A binder at this site on a bacterial restriction endonuclease subunit S faced a mixed chemical problem. The surface consisted mostly of loops, with aliphatic side chains scattered among charged residues and exposed backbone, so nonpolar patches had to be covered without depriving nearby polar groups of partners.

Target sequence: MYPSVVELRESIYYYAWVQRKLTEVVSISAGGDVDKTKLTEEGEYPVLANALTNSGIVGYYDSYKVEAPAVTVTGRGDVGHAVARHVNFTPVVRLLSLKSDVLDADFLANMLNQTNILVESTGVPQLTAPQLGSYKISYPNFNEQTKIGQLLNAFDNLIAANQKHRIIML

Starting nanobody (VHH): QVQLVESGGGLVRPGGSLRLSCAASGSTSGIEIMGWYRQAPGKQRELVARIFSFGYAEYADSVKGRFTISRDNAKNAVYLQMNSLKPEDTAVYYCNAITNDEDGTNYWGQGTQVTVSS

Modelled complex:
Amino acid sequence: MYPSVVELRESIYYYAWVQRKLTEVVSISAGGDVDKTKLTEEGEYPVLANALTNSGIVGYYDSYKVEAPAVTVTGRGDVGHAVARHVNFTPVVRLLSLKSDVLDADFLANMLNQTNILVESTGVPQLTAPQLGSYKISYPNFNEQTKIGQLLNAFDNLIAANQKHRIIML
Amino acid sequence: QVQLVESGGGLVRPGGSLRLSCAASGSTSGIEIMGWYRQAPGKQRELVARIFSFGYAEYADSVKGRFTISRDNAKNAVYLQMNSLKPEDTAVYYCNAITNDEDGTNYWGQGTQVTVSS
Repeated sequence: MYPSVVELRESIYYYAWVQRKLTEVVSISAGGDVDKTKLTEEGEYPVLANALTNSGIVGYYDSYKVEAPAVTVTGRGDVGHAVARHVNFTPVVRLLSLKSDVLDADFLANMLNQTNILVESTGVPQLTAPQLGSYKISYPNFNEQTKIGQLLNAFDNLIAANQKHRIIML
Repeated sequence: QVQLVESGGGLVRPGGSLRLSCAASGSTSGIEIMGWYRQAPGKQRELVARIFSFGYAEYADSVKGRFTISRDNAKNAVYLQMNSLKPEDTAVYYCNAITNDEDGTNYWGQGTQVTVSS
């Protein structure tokens, strides 16, 4: 006995994307001050700031404040740059940290880096937690998010390699 | 509440050097990031170099190895040593300061012209 068209559509609906404000599905916090007496050049737990080089790593502590997985987003300088974090860390210099029970970190970081979601126009000097929390994100179930996040990371790696190849040939 | 005053711009031949200086005055105790941006005619303003209060510095790829940023926290001043200058470095150079408070206010200088020409 085959399911009806209505039952098939309801099954397909299970994979539909939903849209929510970020504040409904993530918690957002800002990093504190740097403790220079703890900061080392090498170590176990990265200290992350609003830096764009070295994946935002400005040094290391022997402890952490945020447990991975999480997403960091720059809110100062060059704002709106999102990075998925899979190692426990300490955010500093008001770097934004996003934690979620519903969103995959790689998926979330990739979605936030799309220009349609983030305010990174030349006229915006900062991105605050309330501003970031007001943005809307669309997402499927968690298993699909994981697959999409992995796929988008692979595409980013392929695009970077292709751009480097084109630069060399020019 | 923060005023930035740049100096050190000018005209120089390719391969030459210049040193830019920027002094911050006013309510300076909260300044965390200081740096330099540049804007050439018809282009968007771009980061050149910046330095955090704890000494971490970062550079645009186009200037790495040629430019060095340094900072004097006691004087609230930032410096850009520009060596091996190229015509493509020609731009107005702007000092920038960003506070480490909740609002993260950006302050900008008026700019200083750097021209690299034969």

All structures and effects on binding described here came from computed models of the complex, and none was measured. Residues were numbered sequentially along each chain, without an antibody numbering scheme.

In the starting model, the binder's CDR2 laid Phe52, Phe54 and Tyr56 over a patch that included target Ala51, Val58 and Val93. Binder Glu58 hydrogen-bonded to target Leu52 and Thr53, and binder Arg50 formed a salt bridge with target Asp78. CDR3 met target Arg76 and Gln126 largely through backbone hydrogen bonds. This design was the first incumbent, meaning the best so far, on which a variant was built and against which it was judged.

## Variant 1: three positions in CDR2

Phe52Tyr + Tyr56His + Glu58Ser caused a large decrease in predicted affinity. All three original side chains had rested against target Ala51, and binder Tyr56 and Glu58 had hydrogen-bonded to target Thr53. The variant could not be placed reliably on the target, so its contacts were unknown and the loss could not be assigned to one replacement.

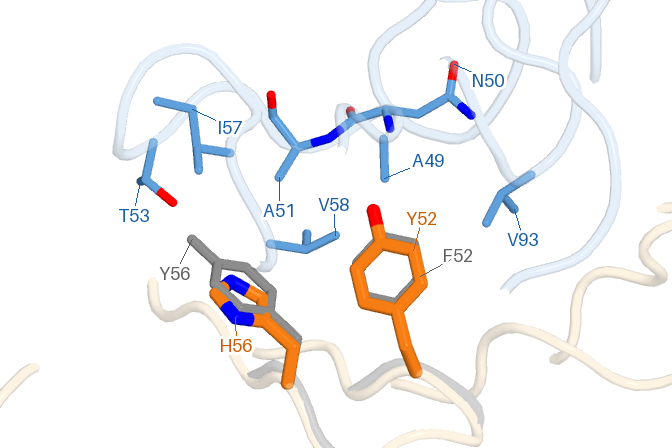
Phe52Tyr and Tyr56His near target Ala51, Thr53, Val58 and Val93, with old side chains in gray, new ones in orange and target residues in blue. Only one of the repeated predictions is pictured each time, with dashes for its possible hydrogen bonds; the description keeps to bonds found in a majority of the models.

## Variant 2: histidine at 56

Tyr56His alone came out far behind in the prediction. Tyrosine had covered target Ala51 and Val58 while hydrogen-bonding to Thr53, whereas histidine yielded no dependable complex. Its smaller ring may have been unable to do both jobs. This replacement could have accounted for the first variant's loss, although that did not clear the other two.

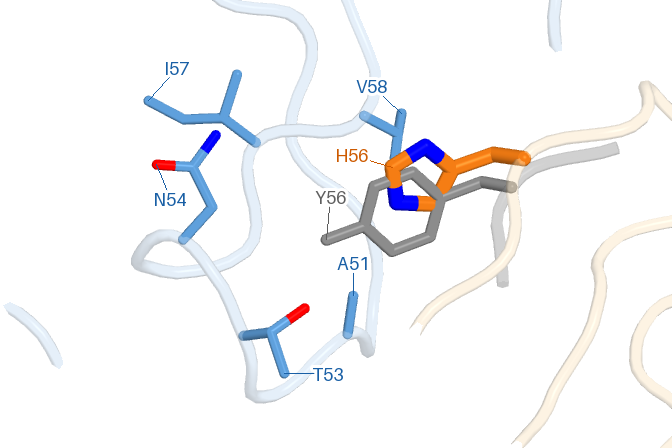
Tyr56His beside target Ala51, Thr53 and Val58.

## Variant 3: changes in CDR2 and CDR3

With Ser53Asp + Tyr59Met + Asp103Ser, predicted affinity decreased. Binder position 53 kept its backbone hydrogen bond to target Lys36, while Met59 gave up the tyrosine's marginal contact with target Thr53. In CDR3, Ser103 only grazed target Gln126, where aspartate had made a backbone hydrogen bond. Binder Phe52 also left target Ala49, and binder Arg50 gained a bond to the backbone of target Asn50. The lost contacts offered a plausible explanation, but no replacement was isolated.

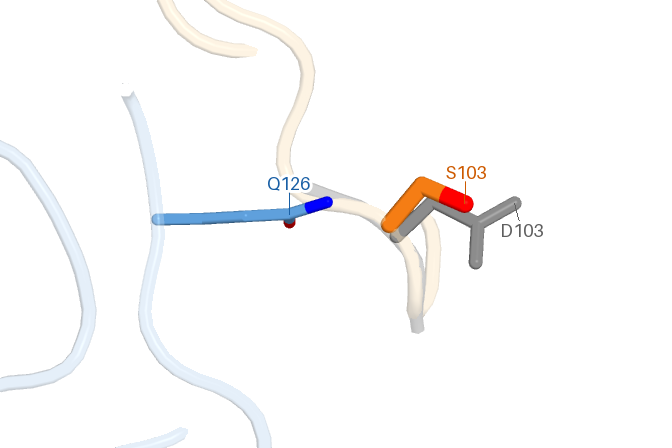
Asp103Ser next to target Gln126.

## Variant 4: changes in CDR1 and CDR3

Glu32Gln + Asn100Ser + Asp101Trp lowered predicted affinity sharply. In the incumbent, binder Glu32 and Asn100 lay against target Val93, with Asn100 also hydrogen-bonding to target Asp33, and binder Asp101 made a backbone hydrogen bond to target Arg76. No trustworthy arrangement emerged for the variant. Removing negative charge near an arginine, shortening a hydrogen-bonding side chain and adding a bulky indole were all possible causes.

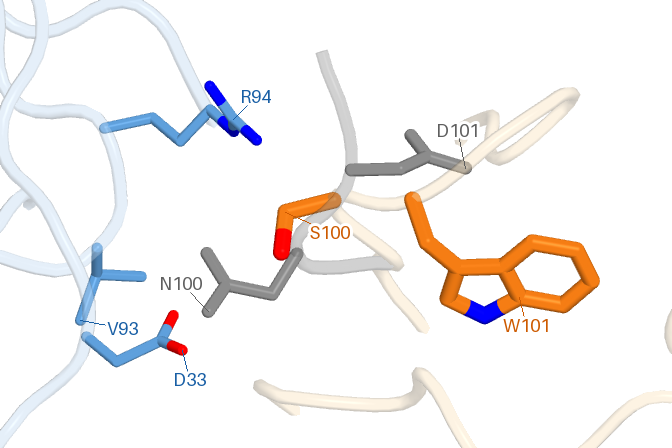
Asn100Ser and Asp101Trp, overlaid on the earlier design's pose, with target Asp33, Val93 and Arg94.

## Variant 5: threonine at 56

The prediction put Tyr56Thr far behind the incumbent. Threonine retained a hydroxyl, but the model settled on no clear binding geometry. A short, branched side chain probably could not span target Ala51, Thr53 and Val58 as tyrosine had.

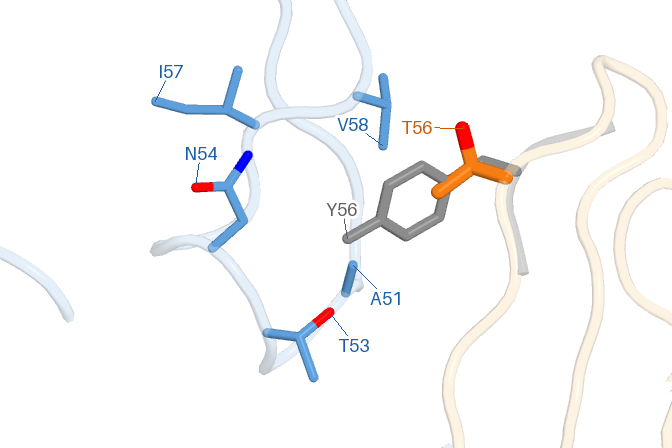
Tyr56Thr with target Ala51, Thr53 and Val58.

## Variant 6: three positions in CDR3

Ile98Glu + Asp103Gln + Asn106Gln increased predicted affinity, and all three replacements were carried forward in the new incumbent. Binder Gln103 preserved the backbone hydrogen bond to target Gln126. Binder Glu98 only brushed target Arg76, which isoleucine had pressed against, and binder Gln106 lost the asparagine's packing and hydrogen bond with target Pro125.

CDR2 contacts shifted too. Binder Arg50 exchanged its salt bridge with target Asp78 for a hydrogen bond to the backbone of target Asn50. Both it and binder Glu58 gained packing against target Leu52, while binder Tyr56 left target Ala51. An acidic residue near Arg76 might have helped electrostatically, but these mixed changes did not clearly explain the gain.

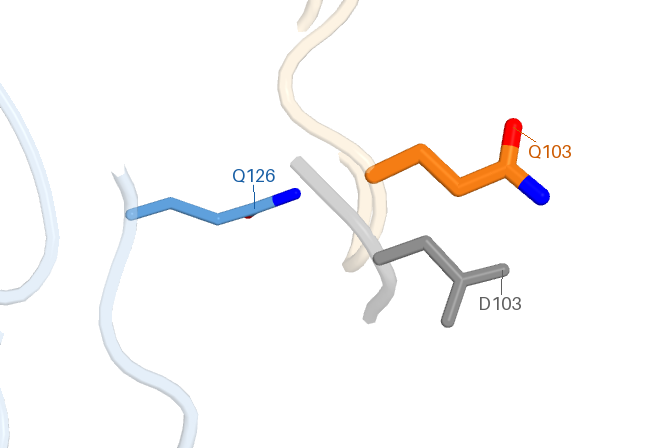
Asp103Gln beside target Gln126.

## Variant 7: methionine at 56

Predicted affinity fell steeply with Tyr56Met. Methionine lay against target Ala51 and Val58 but lacked the tyrosine's hydrogen bond to Thr53. Elsewhere, binder Phe54 lost target Leu39 and binder Glu102 lost its backbone bond to target Arg76, although new packing appeared at target Val93 and Val124. The result suggested that length and nonpolar contact alone were insufficient at position 56.

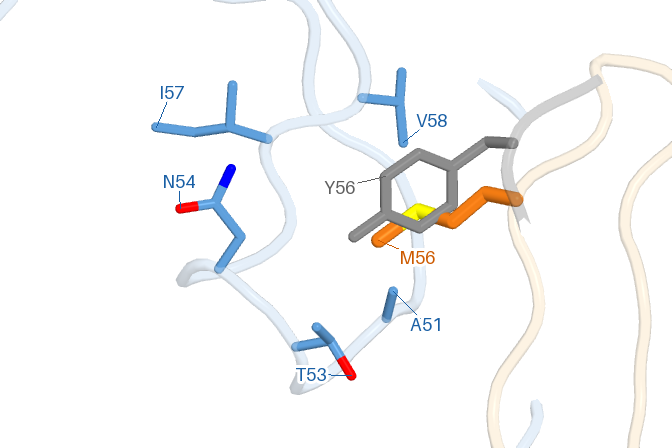
Tyr56Met among target Ala51, Thr53 and Val58.

## Variant 8: three aspartates

Glu58Asp + Glu102Asp + Gln103Asp finished far behind in the prediction. Binder Asp58 still bonded to the backbone of target Leu52 but lost the hydrogen bonds to target Thr53. The backbone bond at binder position 102 moved from target Arg76 to Arg94, binder Asp103 made no bond to target Gln126, and binder Asp101 lost its bond to Arg76. Every replacement shortened a side chain, and reduced reach seemed a reasonable explanation at position 58, though it was never tested alone.

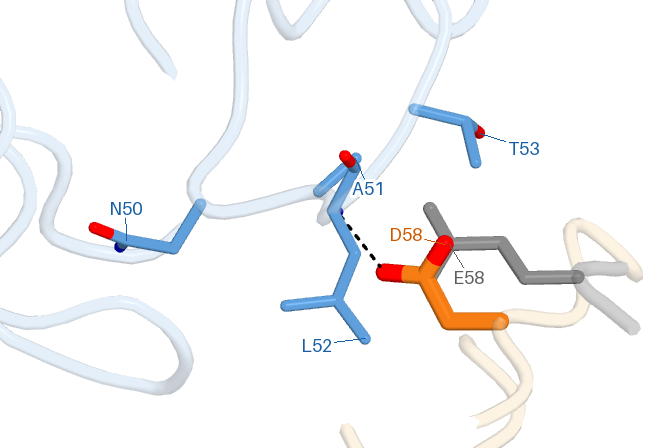
Glu58Asp alongside target Asn50, Ala51, Leu52 and Thr53.

## Variant 9: histidine at 103

Gln103His left predicted affinity essentially unchanged, and the incumbent kept glutamine. Both residues made a backbone hydrogen bond to target Gln126. Such a bond need not depend closely on the side chain, which probably explained the tolerance.

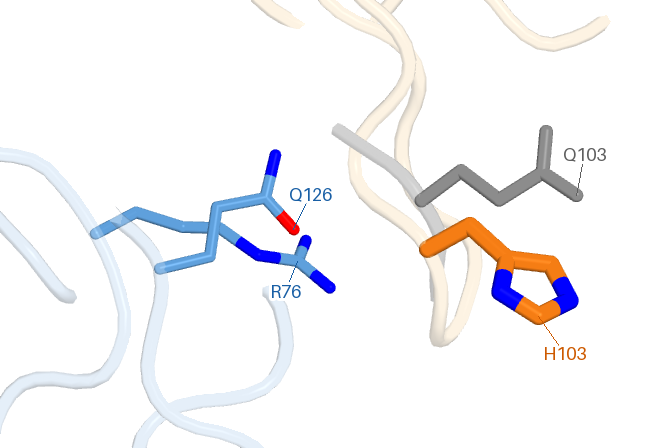
Gln103His near target Arg76 and Gln126.

## Variant 10: glutamine at 56

Tyr56Gln came out ahead in the prediction and became part of the incumbent. Tyrosine had hydrogen-bonded to target Thr53 and touched Val58, whereas glutamine nestled against target Ala51 and Thr53 without that bond. Its flexible, polar-tipped side chain may have suited this partly polar surface.

The gain could also have come from wider adjustments. Binder framework residue Arg45 acquired a hydrogen bond to the backbone of target Thr122, and binder Phe52 gained contact with target Asn50. Binder Arg50 moved from target Asn50 and Leu52 to Gly77, while binder Glu58 left target Ala51.

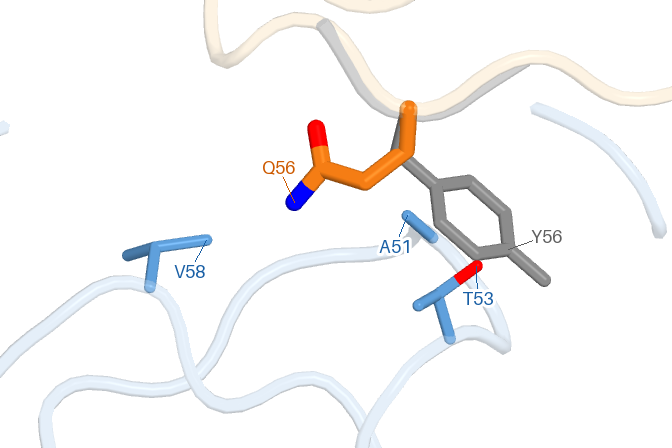
Tyr56Gln with target Ala51, Thr53 and Val58, the old binder superimposed on the new pose.

## Variant 11: positions 56, 103 and 106

Gln56Asn + Gln103His + Gln106Met brought a large drop in predicted affinity. In the incumbent, binder Gln56 sat against target Ala51 and Thr53, and Gln103 now only skimmed target Gln126. Binder Gln106 had come to lie on target Val124 and bond to its backbone. The variant gave no reliable complex. Since histidine at 103 had been tolerated earlier, the shortening at 56 and the loss of the amide at 106 were the likelier causes.

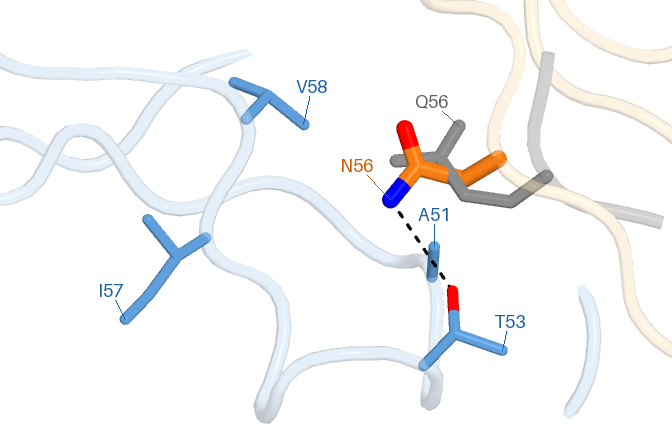
Gln56Asn near target Ala51, Thr53, Ile57 and Val58.

## Variant 12: proline at 32

Glu32Pro trailed the incumbent by a wide margin in the prediction. This CDR1 glutamate had leaned on target Val93, and with proline the binder's placement became uncertain. Proline restricts the backbone and removes its amide hydrogen, so altered loop shape was as plausible a cause as the missing side chain.

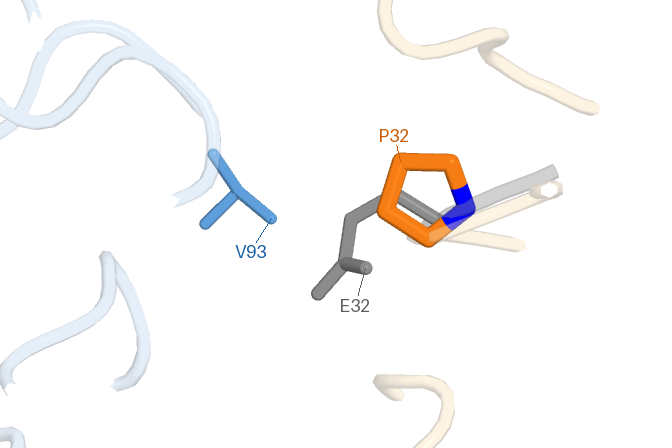
Glu32Pro, overlaid on the earlier design's pose, beside target Val93.

## Variant 13: glutamine at 52

A large decrease in predicted affinity followed Phe52Gln. The binder's ring had covered target Asn50 and Ala51, and no convincing complex was found without it. A flexible amide presumably substituted poorly for a broad nonpolar face.

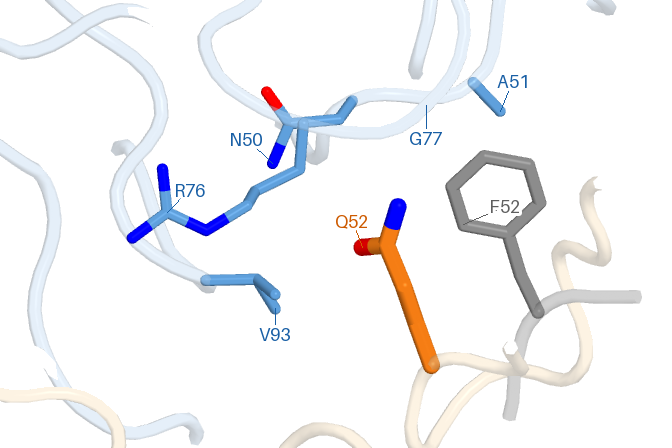
Phe52Gln with target Asn50, Ala51, Gly77 and Val93.

## Variant 14: tyrosine at 54

Phe54Tyr came out far behind in the prediction. Phenylalanine had fitted among target Val34, Lys36, Leu39 and Val58. Tyrosine kept only Val58 from that group and met target Ala49 and Val93 instead. Binder Arg45 lost its bond to target Thr122, although binder Asn100 regained one to target Asp33. The added hydroxyl probably suited the largely aliphatic pocket poorly and displaced the ring.

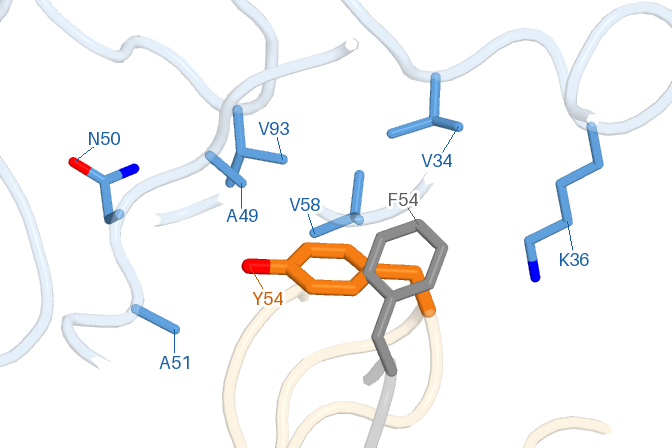
Phe54Tyr among target Val34, Lys36, Ala49, Val58 and Val93.

## Variant 15: asparagine at 56

On its own, Gln56Asn decreased predicted affinity greatly. Asparagine made only glancing contact with target Ala51, Thr53 and Val58, where glutamine had packed against the first two. The same amide on a chain one methylene shorter apparently lacked the necessary reach, which could also have accounted for the loss in variant 11.

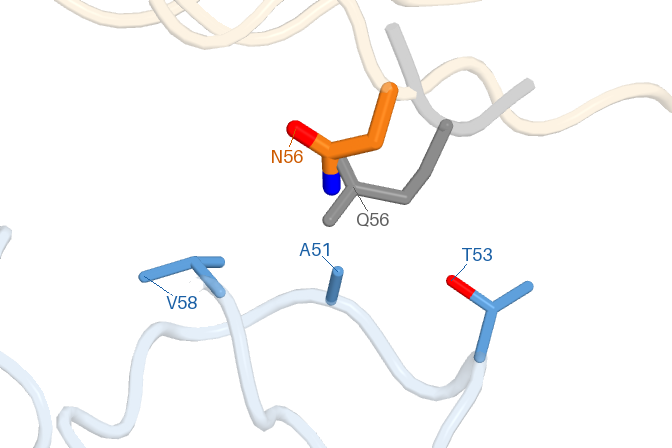
Gln56Asn beside target Ala51, Thr53 and Val58.

## Variant 16: leucine at 52

The prediction placed Phe52Leu far behind the incumbent. Leucine preserved the hydrophobic character of the ring that had lain over target Asn50 and Ala51, yet gave no well-defined complex. Together with the glutamine result, this suggested that phenylalanine's size and flat shape mattered.

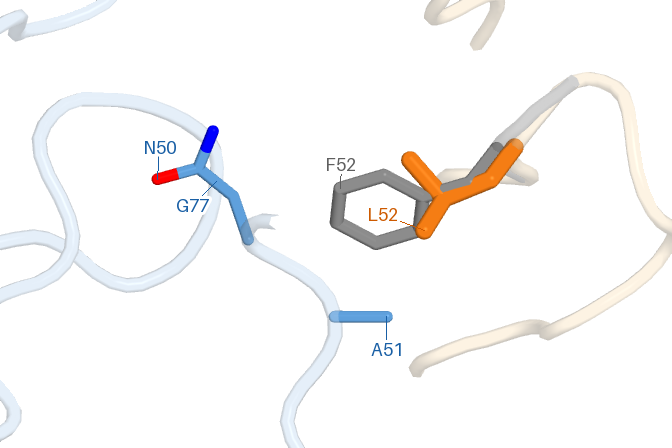
Phe52Leu, superimposed on the earlier design's pose, near target Asn50, Ala51 and Gly77.

## Variant 17: arginine at 101

Asp101Arg came out about level in the prediction and was not kept. The backbone hydrogen bond to target Arg76 gave way to faint contact with target Arg76 and Arg94. Meanwhile, binder Asn100 bonded to target Asp33, and binder Thr105 took over from Gly104 in bonding to target Gln126. These adjustments in CDR3 may have offset the lost bond and any cost of reversing the charge.

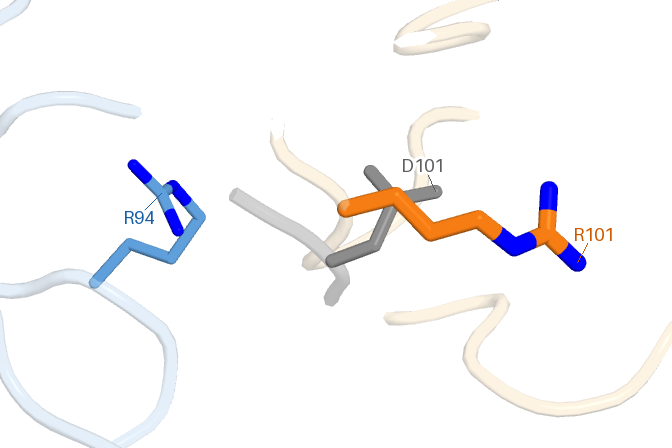
Asp101Arg next to target Arg94.

## The final design and the target's preferences

The best design was variant 10, which carried Tyr56Gln + Ile98Glu + Asp103Gln + Asn106Gln. Its predicted affinity was far above that of the start, and its interface was modelled with confidence.

Final sequence: QVQLVESGGGLVRPGGSLRLSCAASGSTSGIEIMGWYRQAPGKQRELVARIFSFGQAEYADSVKGRFTISRDNAKNAVYLQMNSLKPEDTAVYYCNAETNDEQGTQYWGQGTQVTVSS

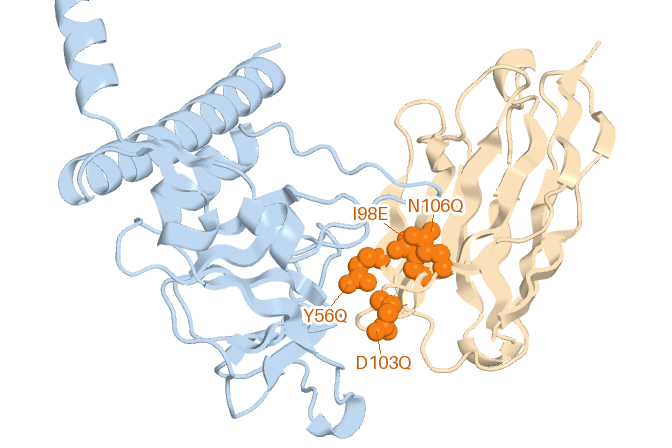
The whole final complex, with the target in pale blue, the binder in pale orange and side chains that differ from the start as orange spheres.

The predictions favored a closely fitted CDR2. They preferred phenylalanine at binder position 52, over target Asn50 and Ala51, and at 54, among target Val34, Lys36, Leu39 and Val58. Binder position 56 appeared to need both reach and a polar end, with glutamine ahead of tyrosine. Binder Glu58, bonded to the backbone of target Leu52, and binder Glu32, against target Val93, also seemed worth keeping, though the evidence for those particular side chains was less direct.

In CDR3, the favored design combined backbone hydrogen bonds from binder positions 100, 101 and 104 to target Arg94, Arg76 and Gln126, respectively, with long polar side chains at 98, 103 and 106, whose benefit was seen only as a set. Binder Glu98 and Gln106 joined framework Tyr37 and Trp108 around target Val124, and framework Arg45 bonded to the backbone of target Thr122. Binder positions 101 and 103 offered some freedom, accepting arginine and histidine, respectively. The predictions argued against proline at 32, nonaromatic residues at 52, an added hydroxyl at 54, and shorter or wholly nonpolar side chains at 56.